Nanobody variants against a Knr4/Smi1-like domain-containing protein

The target is a Knr4/Smi1-like domain-containing protein, possibly just one domain of it. The site combines helices and neighbouring loops, with a mix of aromatic and charged side chains.

Target sequence: MTVDLTLMFERLEHWLAAHAPRIHAELEAGASDADLDALEVATGHRLPAAYRALYGRHLYWGRTFPLDHVPLGHVLHEWLVWQQLEAEFQETQGHTSHPAGAITPQYINLGWIPFLKDWGGNSVGIDLAPGPGGVSGQVITFGRDERDKYVLASSLEDFLQEYLRRLEAGRVTSSLSGDPPGQAEHLALHDASGEPVDTYRTLADLFPGFGASPRR

Starting nanobody: EVQLVESGGGLVQPGGSLRLSCAASGRTFLIDIMAWYRQAPGKGRELVAGISYSRVNKYADSVKGRFTISRDNAKNTLYLQMNSLRPEDTAVYYCAANEPGAFMGDIDSEDFYDYWGQGTLVTVSS

The predicted pose of the binder on its target:
């Protein structure tokens, strides 16, 4: 089944224009194929079509998600930081995969390509080097503090479709932050009880019910 | 390879206002977090306010409610609107910026920032 990514992005942009106009105003122009090709060459990975389409639509989606979108110019730089650290800081002890076997249980994997980040070194991204029970291109959590790693979707297409479904169903709260005037919009998905997630232990908590693994 | 230039400092009376600007040039696509620091005579530099590329901000307690940090990503310019100025705000104000990094430490630490401007003097005096 082919996902109509153009239609999905149009729906997402229309939702933002109506419900999060400050975020909508921050969307930037799309990246070129040459910029995306350069990322593939530098990392040694072919990027899935949906990843290329996401950045081809806007190189920066701002705070369209409950985490900041990584601007395309930052993706390679962050990847190179992890590459430089691999020899000294790689470890497997204390790292887990949810579900088991889906994500290689290690600290650093250069097949993990981010598209969302927090401010503390943690990311959501695509997994191009999954464990034996995983799928190439699956969407996962990883990073400095993300020792327990979670699959959020089997593909970026599925991740975006589920996210858009939540937005269109109204299972999200938009709020303004900053002391007067409120300048930044924030989106928070609702948890199973219908409350917006405003505190979390792991990044997966920001995406309640995404993926197959149980979470507390 | 990124240059930061501050402007807008000057002499102002207590209770007055100033707006500082910091223009970035060079390889500005590398800039992630930007911040204002200040250094009063005889003191170390301290964070005044920081702001991410997505405009998530943080303020020192001493300036909350009086100062507003903002940035224009298209113009690569950082701003600090300073209202209700006090004599203790007298300092050289520095613009700082970092490159993207997965775990680069605390925004409050000077070592977090890769680029610094030369500073602009703000004097609050009656």
């Amino acid at each position: 089944m082919t996902v109509d990514l153009t239609l999905m992005f149009e729906r997402l942009e229309h939702w933002l224009a109506a419900h999060a106009p400050r975020i909508h105003a921050e969307l930037e122009a799309g990246a070129s194929d040459a910029d995306l090709d350069a990322l593939e060459v530098a990392t040694g990975h072919r990027l899935p079509a949906a990843y290329r389409a996401l950045y081809g639509r806007h190189l920066y989606w701002g705070r369209t998600f409950p985490l900041d979108h990584v601007p395309l110019g930052h993706v390679l730089h962050e990847w190179l930081v992890w590459q430089q650290l691999e020899a000294e800081f790689q470890e497997t002890q204390g790292h887990t995969s949810h579900p088991a076997g889906a994500i290689t249980p290690q600290y650093i994997n250069l097949g993990w390509i981010p598209f969302l980040k927090d401010w503390g070194g943690n990311s959501v991204g695509i997994d191009l080097a999954p464990g034996p029970g995983g799928v190439s291109g699956q969407v996962i959590t990883f990073g400095r503090d993300e020792r327990d790693k979670y699959v959020l979707a089997s593909s970026l297409e599925d991740f975006l479709q589920e996210y858009l479904r939540r937005l269109e169903a109204g299972r999200v709260t938009s709020s303004l932050s900053g002391d007067p005037p409120g300048q930044a919009e924030h989106l928070a998905l609702h948890d199973a009880s219908g409350e917006p997630v405003d505190t979390y232990r792991t990044l997966a908590d920001l995406f309640p019910g995404f993926g197959a693994s149980p979470r507390r | 390879e990124v240059q930061l230039v501050e402007s807008g400092g000057g002499l102002v009376q207590p209770g007055g206002s100033l707006r500082l600007s910091c223009a970035a040039s060079g390889r500005t696509f590398l800039i992630d977090i930007m911040a204002w620091y200040r250094q009063a005579p005889g003191k170390g530099r301290e964070l005044v306010a920081g702001i991410s590329y997505s405009r998530v901000n943080k303020y020192a307690d001493s300036v909350k409610g009086r100062f507003t940090i903002s940035r224009d990503n298209a113009k690569n310019t950082l701003y600090l609107q300073m209202n209700s100025l006090r004599p203790e705000d007298t300092a050289v104000y520095y613009c700082a910026a970092n490159e993207p990094g997965a775990f680069m430490g605390d925004i409050d630490s000077e070592d977090f920032y890769d680029y610094w401007g030369q500073g602009t003097l703000v004097t609050v005096s009656s």

All complexes here are modelled, and the binding outcomes are predictions from them, not measurements. Numbering runs sequentially along each chain, without an antibody scheme, and every mutation is in the binder.

The first design makes F29S and I33W in CDR1. The starting nanobody has no reliable placement on the target, so neither old residue has contacts to describe. Predicted affinity improves, and both mutations carry forward. S29 makes a backbone hydrogen bond to target H74, while W33 has no lasting target contact. The pair may help by reshaping the loop, but their effects cannot be separated.

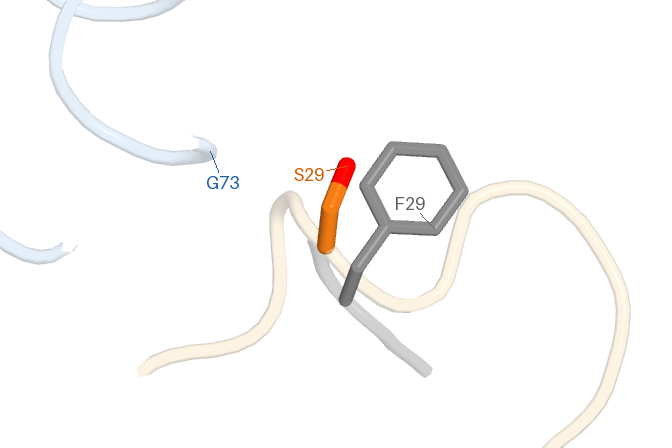
F29S beside target G73, with the old side chain gray, the new one orange and the target blue. The close-ups each come from a single predicted structure, whose polar contacts are dashed; only those that persist from model to model count as bonds in the text.

Next come Y53W, N57T and A102S. Binder Y53, in CDR2, hydrogen bonds to target E28 and lies against E28, Y60, P71 and H74. Binder N57 bonds to the backbone of target D179 and G182, and A102, in CDR3, touches target W82. With these mutations, affinity will probably fall sharply. No convincing complex forms, perhaps because tryptophan is too bulky for the tyrosine's niche.

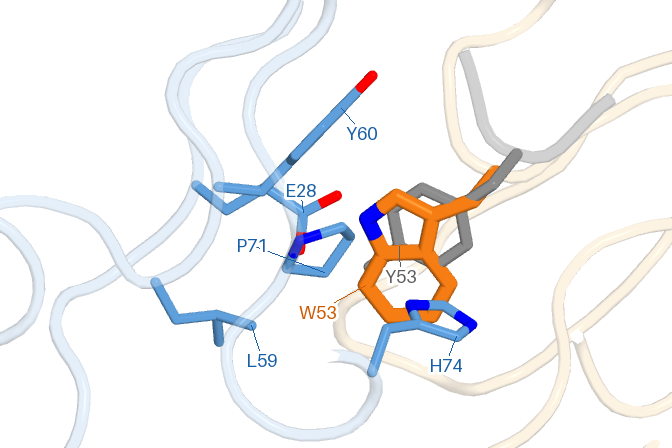
Y53W among target E28, L59, Y60, P71 and H74.

Take L30S and A102W, where L30 rests on target H77 and A102 on target W82. Predicted affinity: greatly improved, so both are kept. S30 still touches target H77, while W102 reaches target W82, L85, Y107 and R144. The large ring plausibly covers surface that alanine leaves exposed, although L30S may contribute too.

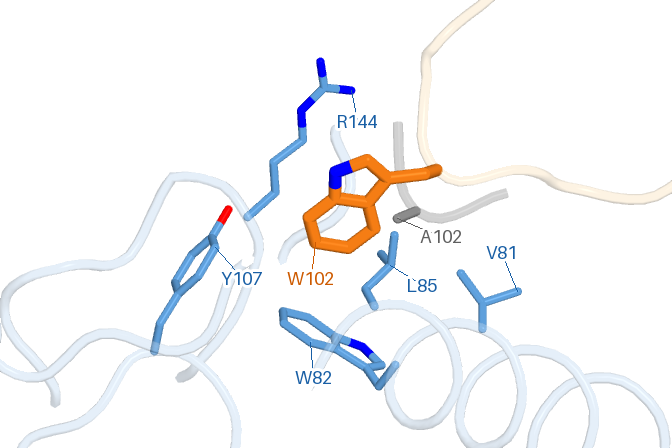
A102W with target V81, W82, L85, Y107 and R144.

S30N, I31H and N57G alter a contact with target H77, a residue making a backbone hydrogen bond to target H74, and one now only grazing target D179, P180 and Q183. When they enter the best design so far, modelled binding is greatly weakened. The nanobody has no dependable placement. Crowding in CDR1 or a looser CDR2 could be responsible.

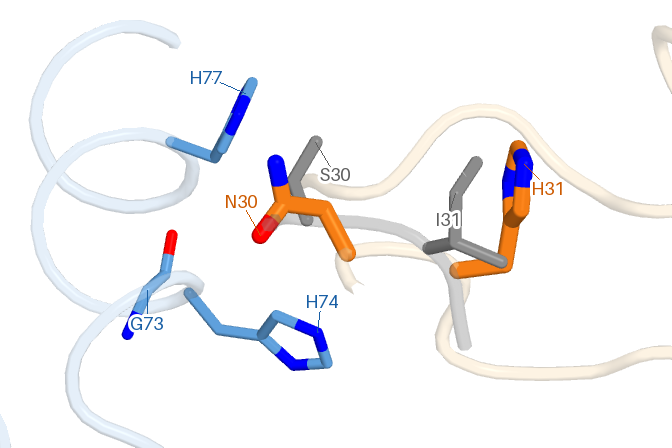
S30N and I31H near target G73, H74 and H77.

The next design combines I31Y, E99H and F103W. I31 has its backbone bond to target H74, while in CDR3, E99 leans on target H77 and F103 on target R144. Introducing these is expected to lower binding substantially. The model cannot settle on a complex, possibly because three bulkier side chains overfill the interface.

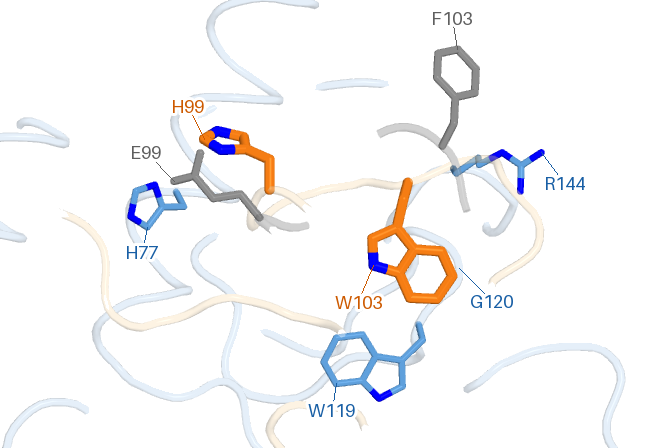
F103W and E99H with target H77, W119, G120 and R144.

Now consider S54N, P100V and M104D. S54 hydrogen bonds to target R63, P100 touches target H77 and makes a backbone bond to it, and M104 lies on target W119 and G120. Predicted affinity improves over the best design so far, and all three carry forward. N54 makes a backbone bond to target R63, bonds to D68 and touches W119. V100 keeps the interactions with target H77 and adds H74 and E78. Binder D104 has no steady partner, and W102 loses target Y107. The gains at 54 and 100 presumably outweigh those losses.

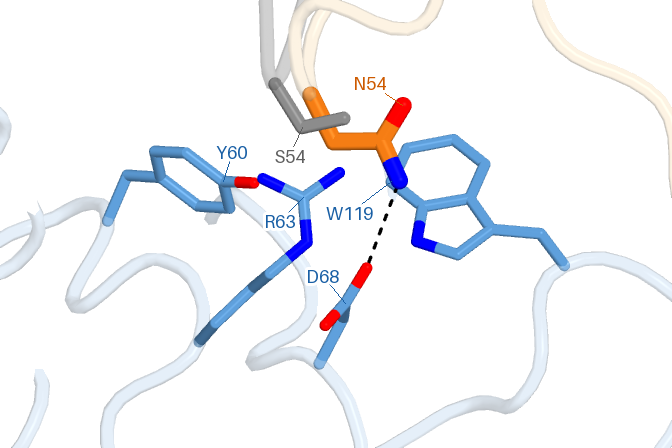
S54N beside target Y60, R63, D68 and W119.

Y53F, R55G and V100P change the tyrosine bonded to target E28, an arginine brushing target E26, and the valine against target H74, H77 and E78. In this case, affinity will probably drop steeply. No trustworthy complex emerges. Losing the tyrosine hydroxyl and the valine's wider contact may both matter, and glycine could loosen CDR2.

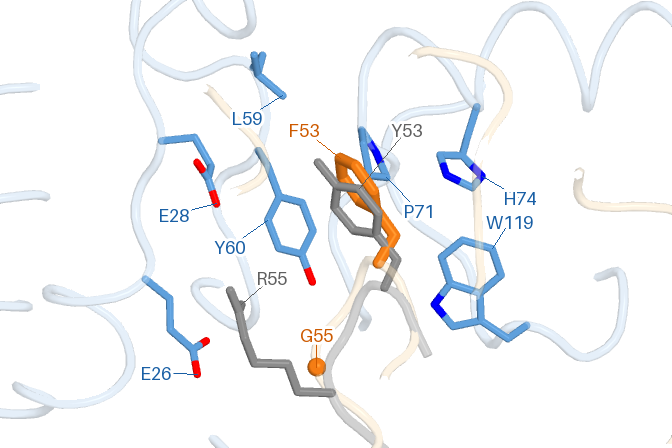
Y53F and R55G with target E26, E28, Y60, P71 and H74.

Another design pairs Y53F with N54S, changing the residues that bond to target E28 and to target R63 and D68. Computed affinity: much worse. F53 occupies the same niche and also touches target L59, but cannot hydrogen bond to E28. S54 bonds to target R63 and touches Y60, losing D68 and W119. Binder R55 gains a salt bridge to target E28, and V100 trades target E78 for W119. These rearrangements apparently cannot replace the lost hydrogen bonds.

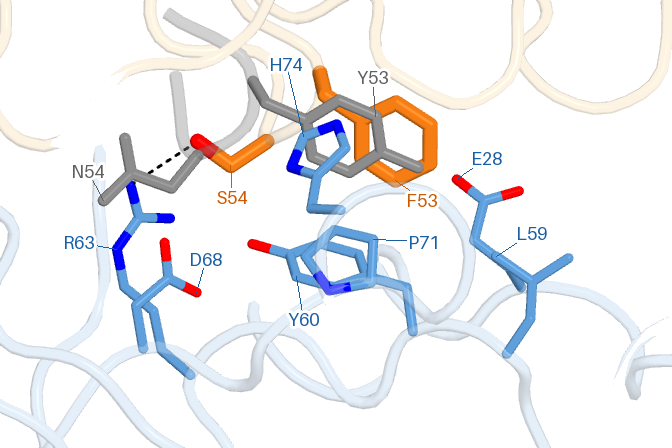
Y53F and N54S among target E28, Y60, R63, D68 and H74.

I31L and Y53L put leucine at two positions that meet target H74, with Y53 also bonding to target E28. When both are introduced, predicted binding is severely weakened. There is no reliable complex to inspect, but leucine lacks both the flat ring and the hydroxyl of Y53, which is a likely cost.

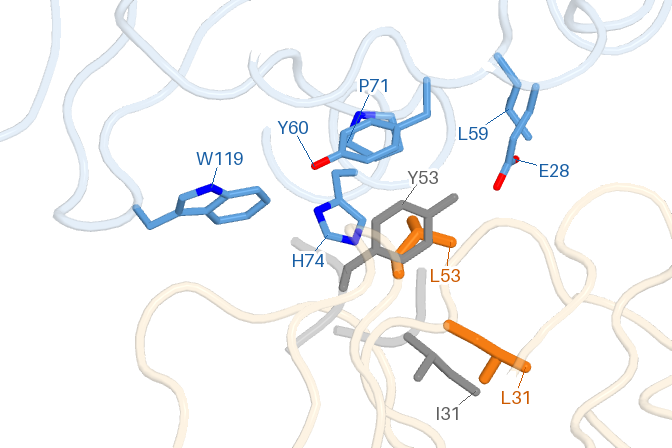
Y53L and I31L near target E28, Y60, P71, H74 and W119.

S29H, R55H and W102Q come together. S29 now only skims target G73 and H74, R55 skims target E26, and W102 nestles against target V81, W82, L85, G121 and R144. Introducing them is predicted to lower binding greatly. The binding orientation becomes uncertain, perhaps because polar glutamine covers that largely hydrophobic patch poorly.

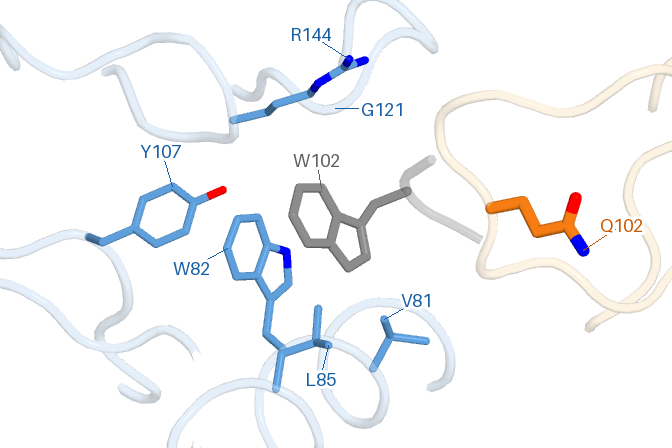
W102Q laid onto the earlier design's pose, with target V81, W82, L85 and R144.

Y53K, V100L and W102D change the residues facing target E28 and Y60, target H77 and E78, and target W82 and L85, respectively. Predicted affinity is far below that of the best design so far. No credible complex results. Lysine might seem a partner for target E28, but replacing two aromatic rings with charges probably sacrifices too much packing.

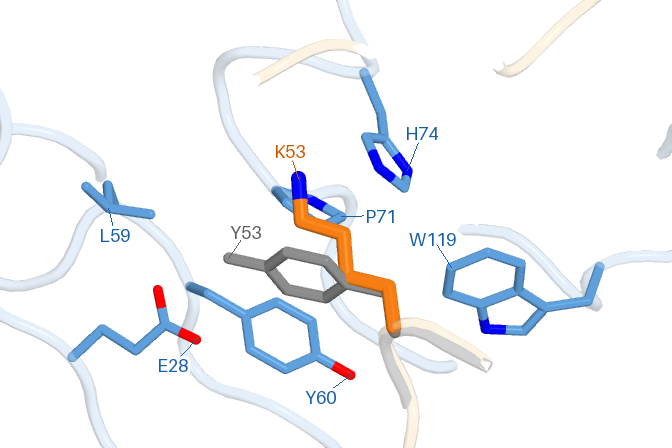
Y53K laid onto the earlier design's pose, with target E28, Y60, P71 and H74.

Next are N54S and W102S. N54 contacts target R63, D68 and W119, and W102 covers the patch around target W82. With this pair, affinity will probably decrease. S54 holds only target R63, and S102 makes no lasting contact. Both smaller side chains give up interactions, which likely explains the decline, though a complex still forms in the model.

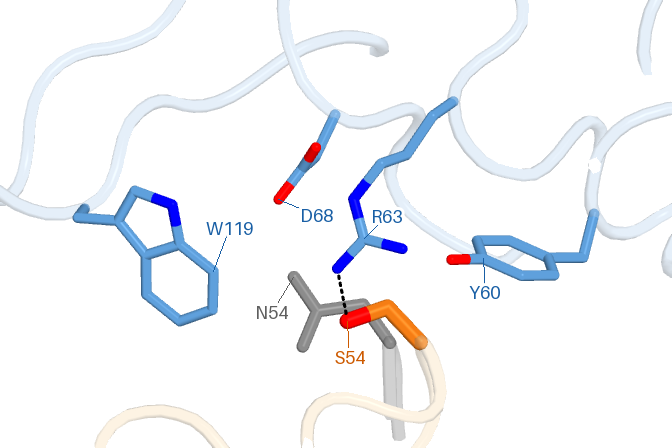
N54S with target Y60, R63, D68 and W119.

Take S29R and Y53W, where S29 sits lightly by target G73 and H74, and Y53 bonds to target E28. Expected affinity: much worse. As in the earlier design containing Y53W, the nanobody finds no clear placement. That suggests aromatic character alone is insufficient at 53, although the long arginine could also interfere.

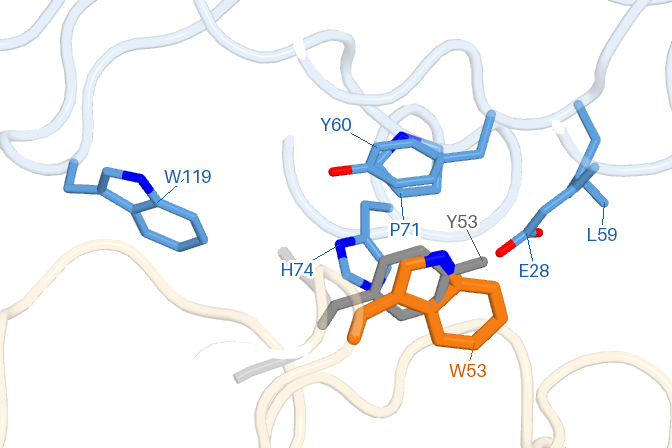
Y53W beside target E28, Y60, P71, H74 and W119.

V56A and E99Y replace a CDR2 valine that grazes target R63 and the glutamate against target H77. When they enter the best design so far, modelled binding is weakened. Y99 still touches target H77, while A56 has no steady contact. Binder S30 gains a hydrogen bond to the backbone of target G73, and N54 loses target W119. These small shifts do not clearly explain the result.

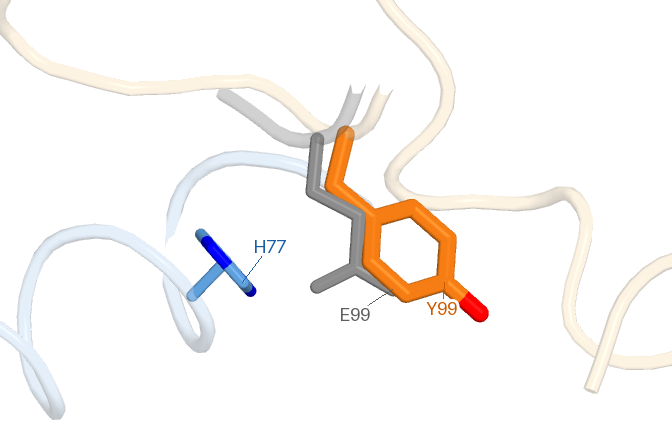
E99Y next to target H77.

S30F, I31V and D32E all fall in CDR1. S30 touches target H77, I31 makes its backbone bond to target H74, and D32 lies against target H74 and W119. Introducing them is expected to lower binding sharply. F30 touches target G73 and H77, V31 keeps the backbone bond, and E32 retains only target W119. Losing that contact with target H74 may contribute, but hardly accounts for so large a drop.

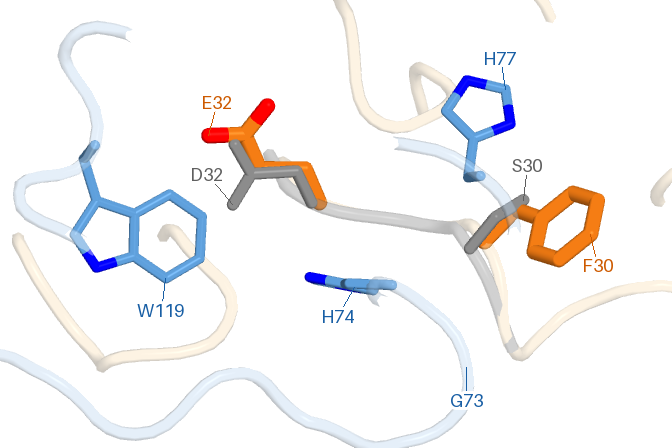
S30F and D32E with target G73, H74, H77 and W119.

W33T and W102S remove two tryptophans, W33 with no stable target contact and W102 on the patch around target W82. Predicted affinity is greatly diminished, and the complex is no longer well defined. Since W102S does less harm when paired with N54S, W33 may matter indirectly, perhaps by supporting the binder's loops.

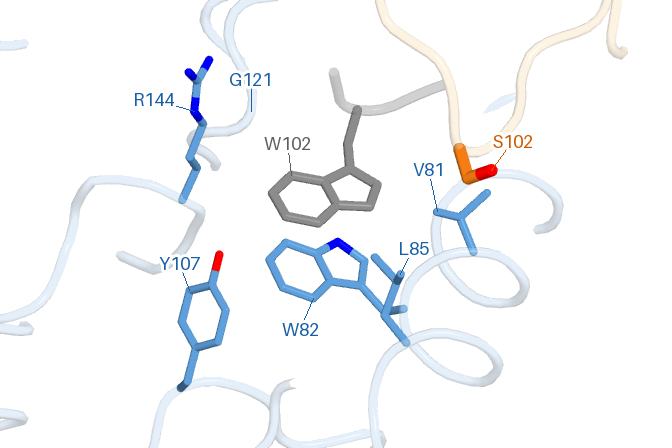
W102S laid onto the earlier design's pose, with target V81, W82, L85 and R144.

Y53D, R55K and W102M change the residues by target E28, E26 and W82, respectively. With these, affinity will probably decrease greatly. The model offers no dependable complex. Aspartate removes the ring and could repel target E28, while flexible methionine may be a poor substitute for tryptophan's broad face.

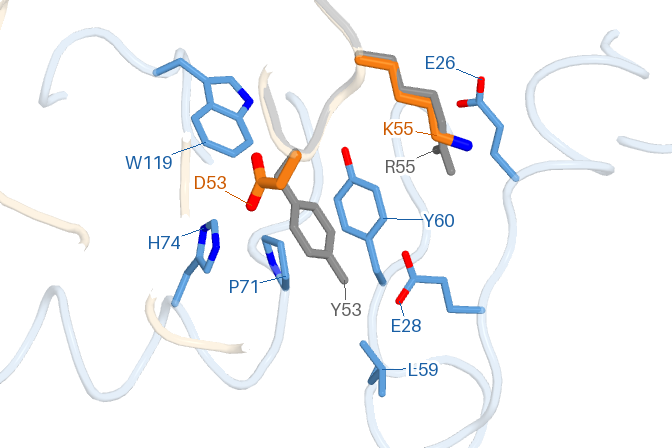
Y53D and R55K laid onto the earlier design's pose, with target E26, E28, Y60 and H74.

The best design overall carries F29S, L30S, I33W, S54N, P100V, A102W and M104D. Its predicted binding is far better than the starting nanobody's, though the modelled interface is only moderately confident.

Final sequence: EVQLVESGGGLVQPGGSLRLSCAASGRTSSIDWMAWYRQAPGKGRELVAGISYNRVNKYADSVKGRFTISRDNAKNTLYLQMNSLRPEDTAVYYCAANEVGWFDGDIDSEDFYDYWGQGTLVTVSS

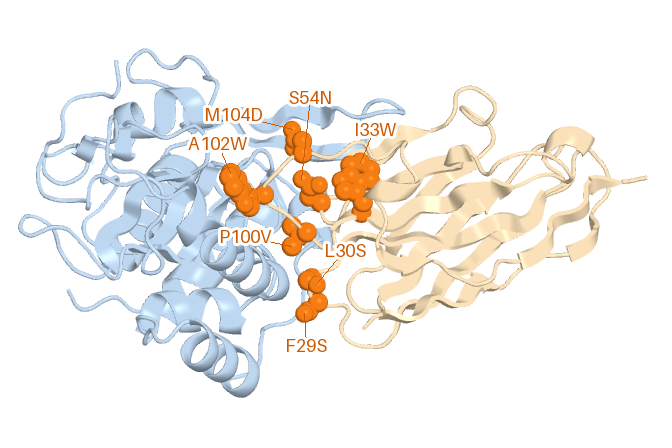
The whole final complex, with the target pale blue, the binder pale orange and side chains that differ from the start as orange spheres.

The predictions favor an interface built around binder positions 53, 54, 100 and 102. At 53 they favor tyrosine, whose ring fits against target Y60, P71 and H74 while it hydrogen bonds to E28. Asparagine at 54 links target R63, D68 and W119. A compact valine at 100 suits the helix bearing target H74, H77 and E78, and tryptophan at 102 covers target V81, W82, L85, G121 and R144.

Around that core, the favored binder keeps S30, I31, D32 and E99 near target H74 and H77, with W33 as possible internal support. Its framework adds a salt bridge from K64 to target D179 and a hydrogen bond from N73 to target E28. The predictions disfavor designs that replace Y53, shrink N54 or W102, or put bulkier residues at 30 and 31. Because every design changes several residues at once, each of these preferences is an inference from combinations.